The target is the copper chaperone CopZ from an unclassified Desulfotomaculum, and the sequence shown may be one domain of it.

Target: MKKETIKISGMSCAACAARIEKKLNSLDGIRKASVNLTTEKANIAYQPGRVKVEEMISAIQTLGYSAENIGEIDNGRQIEQKELEIKVLRLLLLFSPA

Starting antibody Fv: VH: QVQLQHSGGGLEQPGGSLRISCAASGFIFDVYPMSWVRQAPGKGLQWVSTINAGNGRTHYADSVRGRFTVSRDTSKNMVYLQMNSLRVEDTALYYCVKGLDDDDFWGQGTLVTVSS VL: DIQMTQSPATLSVSPGETVTLSCRASQSVFSFLAWYRHKAGQAPMILVSGASTRASGAPARFSGSGYGTEFTLTITSLQSEDFAVYYCLQAYGGKGTFGQGTKVEVK

The site comprises a helical surface (C16, R19, K23 and much of E54 to L63), loop residues including G10, G64 and Y65, and strand residues S9 and S66. Binder residues are marked HC (heavy chain) or LC (light chain) and numbered sequentially along each chain; unmarked residues are the target's. All structures and outcomes are computed predictions, not laboratory measurements. Each candidate is compared with the baseline, the best design so far.

The HC A53T candidate is predicted to associate with the target about as readily as the baseline, the starting design. In CDR-H2, alanine lies against Y65 and forms a backbone hydrogen bond with G64, whereas threonine makes no steady contact. HC V31 also disengages, but new hydrogen bonds from HC N52 and HC N55 to the target backbone may compensate. The baseline stays.

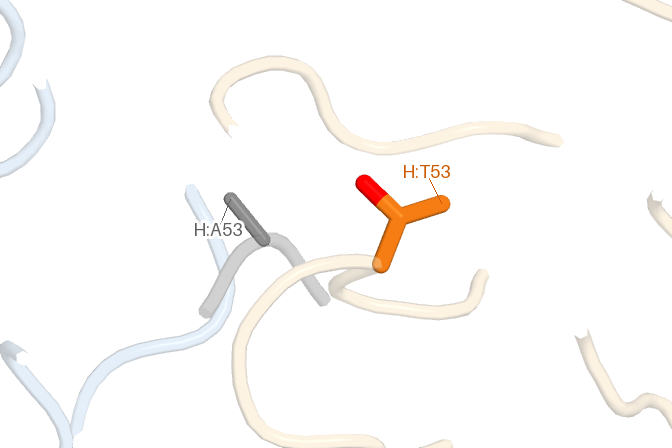
HC A53T, with the old binder overlaid on the new pose and no target residue near enough to draw; close-ups show old side chains in gray, new ones in orange and target residues in blue. The close-ups each come from a single predicted structure, whose polar contacts are dashed; the description keeps to bonds found in a majority of the models.

HC A53G/D102L with LC F32Y is expected to bind far less strongly. No reliable pose emerges. The replacements remove the methyl group of HC A53, eliminate the salt bridge from HC D102 to R19, and add a hydroxyl where LC F32 meets E55, S58 and A59. Their effects cannot be separated.

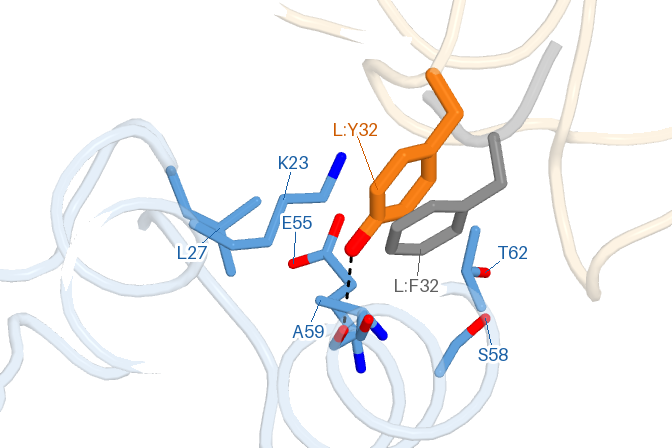
LC F32Y with target K23, L27, E55, S58, A59 and T62.

Under HC Y32Q, predicted binding is much worse. The CDR-H1 tyrosine rests against R19; glutamine hydrogen-bonds to it instead, and HC D102 loses contact with L63. A broad aromatic face may suit this arginine better than a flexible amide.

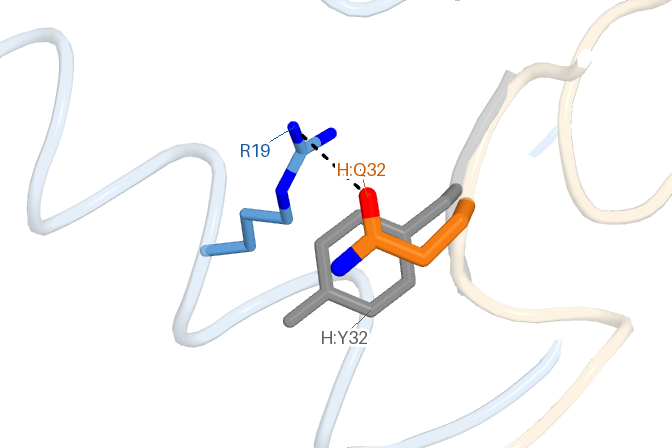
HC Y32Q with target R19, the old binder overlaid on the new pose.

For LC G94E, expected affinity moves sharply downward. This CDR-L3 glycine only grazes Q61, and the variant cannot be placed with confidence. The loop may need glycine's flexibility or small size.

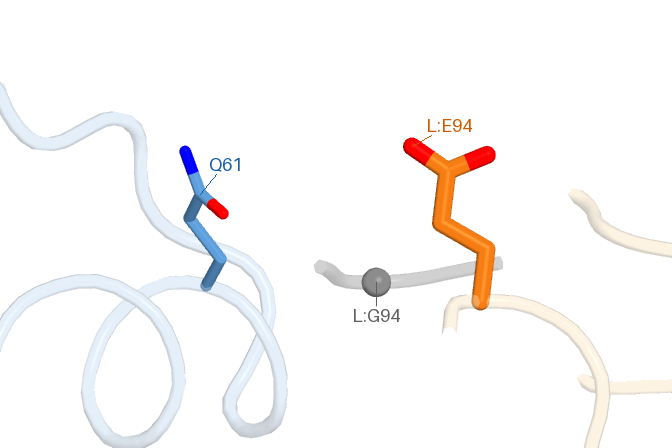
LC G94E with target Q61.

HC P33R/G54N with LC F32Y is modelled as associating far less readily. HC P33 normally lies on L63 and G64, while HC G54 brushes G10. A long, charged arginine could disrupt the proline's fit, but without a dependable pose no single replacement can be blamed.

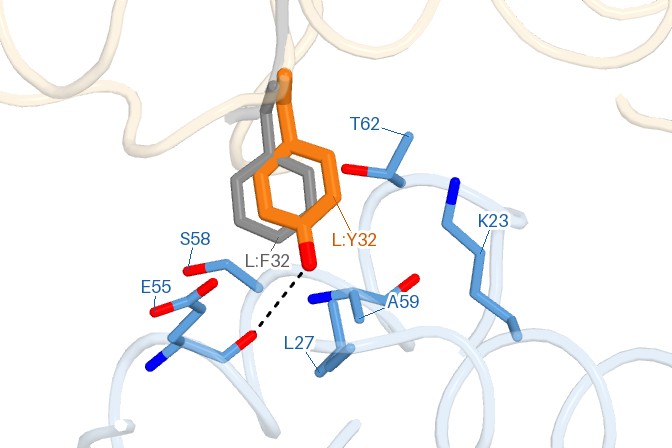
LC F32Y, from the candidate with HC P33R/G54N, beside target K23, L27, E55, S58, A59 and T62.

HC P33R/L100Y with LC F32Y is predicted to bind much more weakly. HC L100, in CDR-H3, originally just reaches T62, and the new pose is again uncertain. LC F32Y is common to all the combinations so far, but is never tested alone.

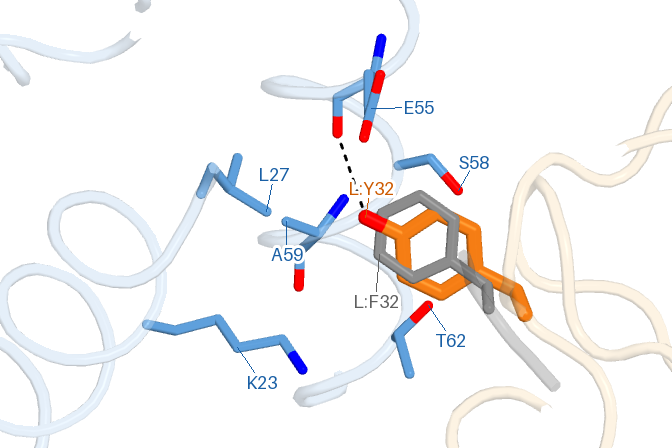
LC F32Y, from the candidate with HC P33R/L100Y, beside target K23, L27, E55, S58, A59 and T62.

With HC G56D/D102E and LC A91S, predicted binding is better. HC D56 reaches S9 and G10, where glycine had no steady contact, and takes over the hydrogen bond to S66 from HC N55. The longer HC E102 pairs with K23 instead of R19, still touching L63. LC S91 keeps the backbone hydrogen bond to T62. The wider coverage may explain the gain, and all three replacements enter the baseline.

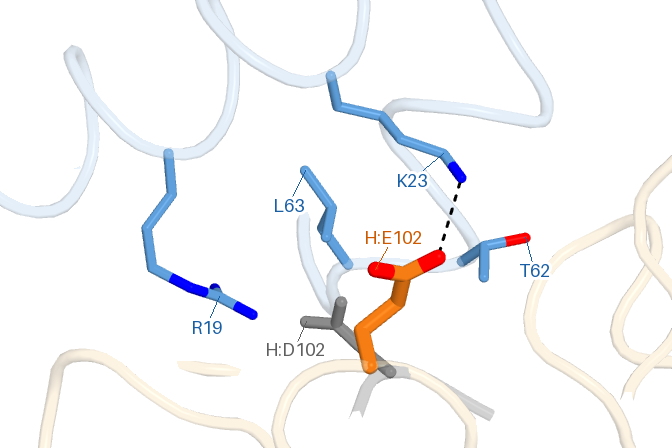
HC D102E with target R19, K23, T62 and L63.

HC V31I sends expected affinity steeply down. Like valine, isoleucine touches C16 and hydrogen-bonds through its backbone to R19 and Y65. However, HC D56 loses S9, G10 and S66, the last returning to HC N55. The extra bulk in CDR-H1 may displace neighboring CDR-H2.

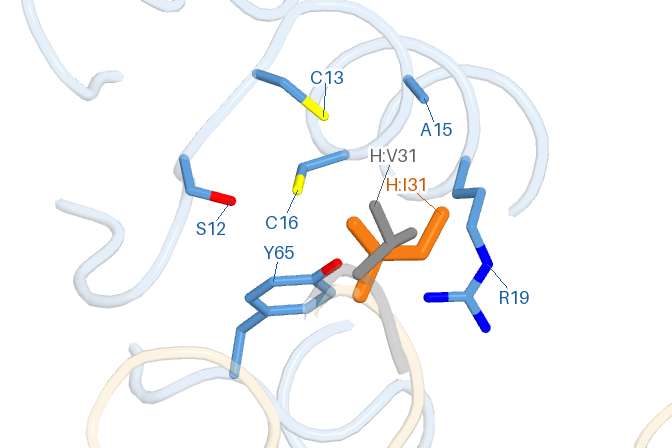
HC V31I with target S12, C13, A15, C16, R19 and Y65.

The HC V31A candidate is predicted to associate more readily. Alanine gives up C16 and R19 but retains the backbone bond to Y65. LC F32 gains K23 and L27, while HC D56 leaves G10. Taken with the isoleucine result, this suggests that a small side chain here lets the Fv settle better. HC V31A joins the baseline.

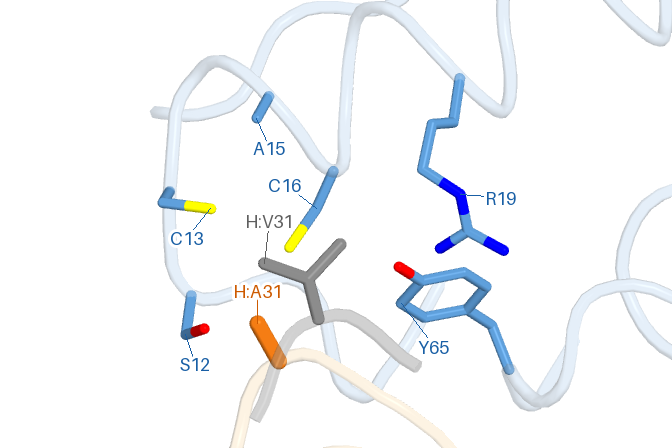
HC V31A with target S12, C13, A15, C16, R19 and Y65.

HC N52R is expected to bind far less strongly. In the baseline, asparagine lies against G64 and Y65 and hydrogen-bonds to S66. Arginine instead touches Q61 and G64 and bonds to the Y65 backbone, while HC A31 regains R19. A compact amide appears to fit this loop-to-strand segment better.

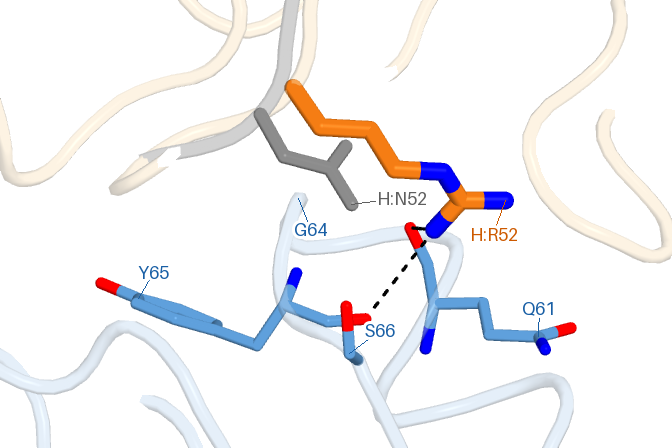
HC N52R with target Q61, G64, Y65 and S66.

Under LC F32M/S91R/K95R, modelled binding improves. LC M32 keeps S58 and A59 but relinquishes K23, L27 and E55. LC R91 preserves the backbone bond to T62, also lies against that residue and hydrogen-bonds to its backbone, as suits a long hydrogen-bond donor near a helix end. LC position 95 makes no steady contact before or after. Elsewhere, HC D103 forms a salt bridge with R19 and HC E102 gains contact with L63. This candidate becomes the baseline.

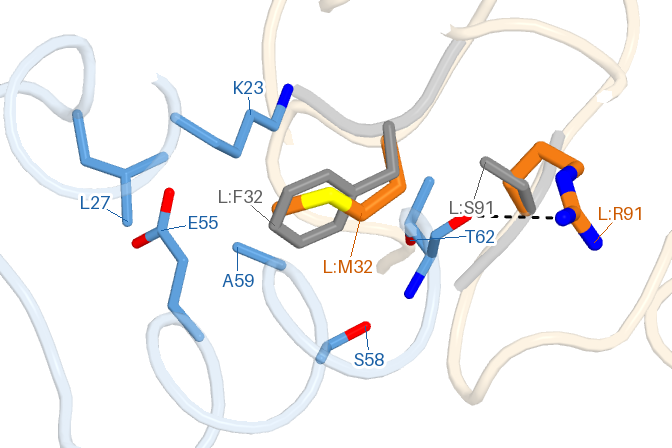
LC F32M/S91R with target K23, L27, E55, S58, A59 and T62.

The reversion LC M32F leaves expected affinity roughly level. Phenylalanine recovers K23, L27 and E55, and HC D56 recovers G10, without evident benefit. The preceding gain therefore probably comes from the arginines, most plausibly LC R91. Methionine is retained.

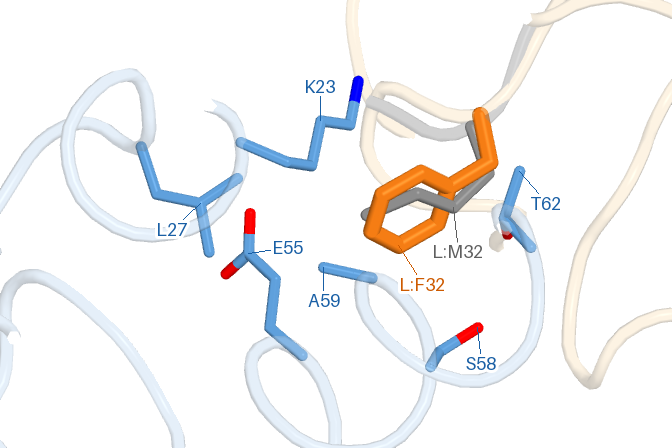
LC M32F with target K23, L27, E55, S58, A59 and T62.

HC Y32N with LC F30V/M32N is predicted to associate much less readily. HC N32 trades aromatic contact with R19 for a hydrogen bond, and LC V30 keeps E55 but loses E54. LC N32 leaves A59 and hydrogen-bonds to S58 and T62. Heavy-chain contacts with L63, Y65 and S9 also lapse. The added polar bonds seem a poor exchange for large hydrophobic side chains, though the replacements are not separable.

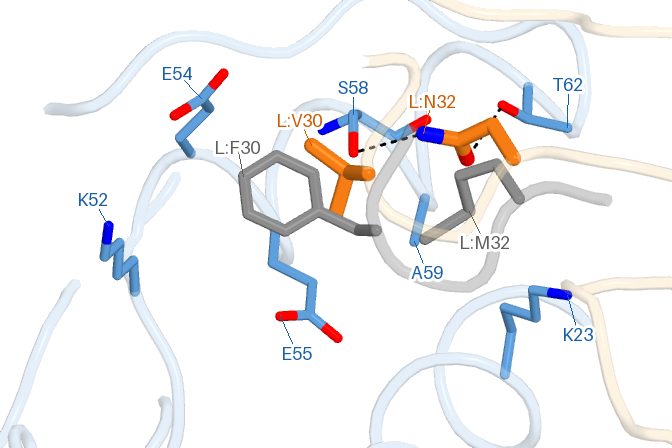
LC F30V/M32N with target K23, K52, E54, E55, S58, A59 and T62.

LC G50Y is predicted to bind less strongly. The CDR-L2 glycine scarcely reaches K23, whereas tyrosine lies against K23 and T62. The heavy chain gains contacts with S12, R19 and G10, but HC E102 leaves L63, LC R91 loses its bond to the T62 backbone, and LC G93 loses its bond to S58. The ring may crowd these central interactions.

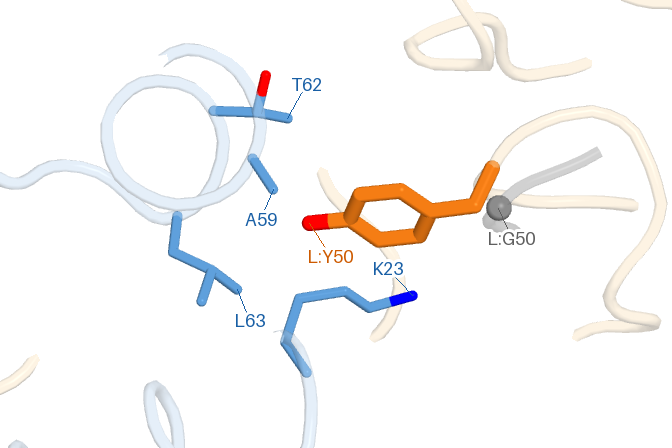
LC G50Y with target K23, A59, T62 and L63.

With HC D30N/R57N and LC G94M, computed binding is far worse. HC position 30 remains marginal to S12, and HC N57 keeps arginine's hydrogen bond to S66. LC M94 presses on Q61 and G64, and LC S31 bonds to E55, but HC N52 loses Y65 and HC D56 loses S9 and S66. The earlier LC G94E result makes loss of the glycine a plausible, unproven cause.

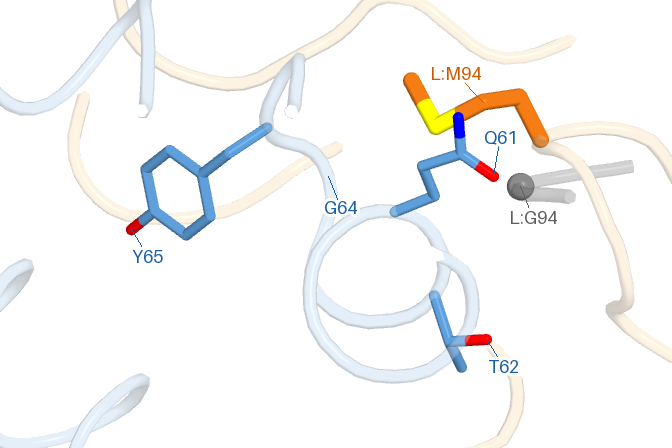
LC G94M with target Q61, T62, G64 and Y65.

For HC G54A/D56G with LC R91A, expected affinity falls sharply. HC A54 meets G10 more fully and HC D101 gains T62, but HC G56 abandons S9 and S66, and LC A91 retains only its backbone bond to T62. The salt bridges to K23 and R19 disappear, as does the contact of HC N52 with Y65. This is consistent with useful roles for HC D56 and LC R91, without isolating either.

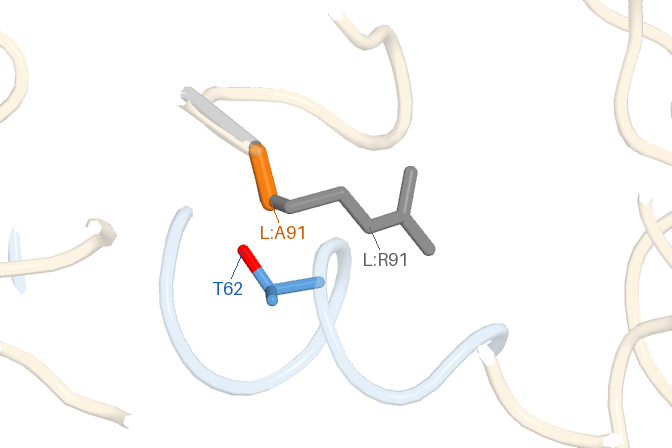
LC R91A with target T62.

The best design carries HC V31A/G56D/D102E and LC F32M/A91R/K95R. Its interface is modelled with confidence, and it is predicted to bind far better than the starting Fv.

Final sequence: VH: QVQLQHSGGGLEQPGGSLRISCAASGFIFDAYPMSWVRQAPGKGLQWVSTINAGNDRTHYADSVRGRFTVSRDTSKNMVYLQMNSLRVEDTALYYCVKGLDEDDFWGQGTLVTVSS VL: DIQMTQSPATLSVSPGETVTLSCRASQSVFSMLAWYRHKAGQAPMILVSGASTRASGAPARFSGSGYGTEFTLTITSLQSEDFAVYYCLQRYGGRGTFGQGTKVEVK

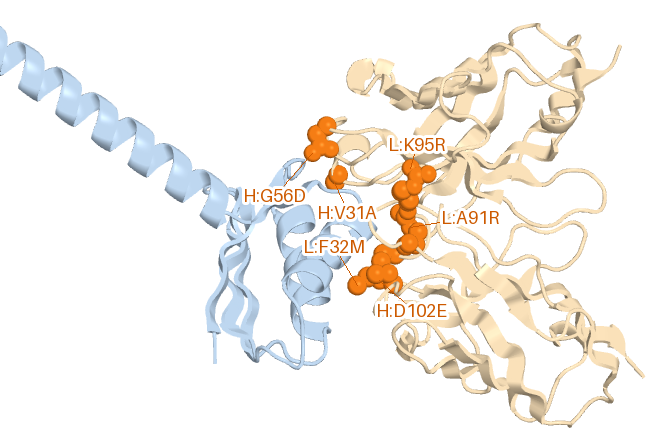
The final complex, with the target in pale blue, the binder in pale orange and side chains that differ from the start as orange spheres.

The predictions favor a binder that meets R19 and K23 with acidic side chains, here HC D103 and HC E102, and keeps aromatic HC Y32 against R19. Along L63 to S66 they favor compact residues: HC P33, HC N52 and HC D56, the last also reaching S9. HC position 31 does best as alanine, with its backbone bonded to Y65. On the helix from E54 to T62, the preferred design places aromatic LC F30, LC Y67 and LC Y92 near the glutamates, methionine or phenylalanine at LC position 32 over S58 and A59, and LC R91 at T62.

The predictions disfavor more bulk at HC positions 31 and 52, amides in place of HC Y32, and large side chains in place of LC G50 or LC G94. Added contacts alone do not reliably improve predicted binding, particularly when they displace existing ones.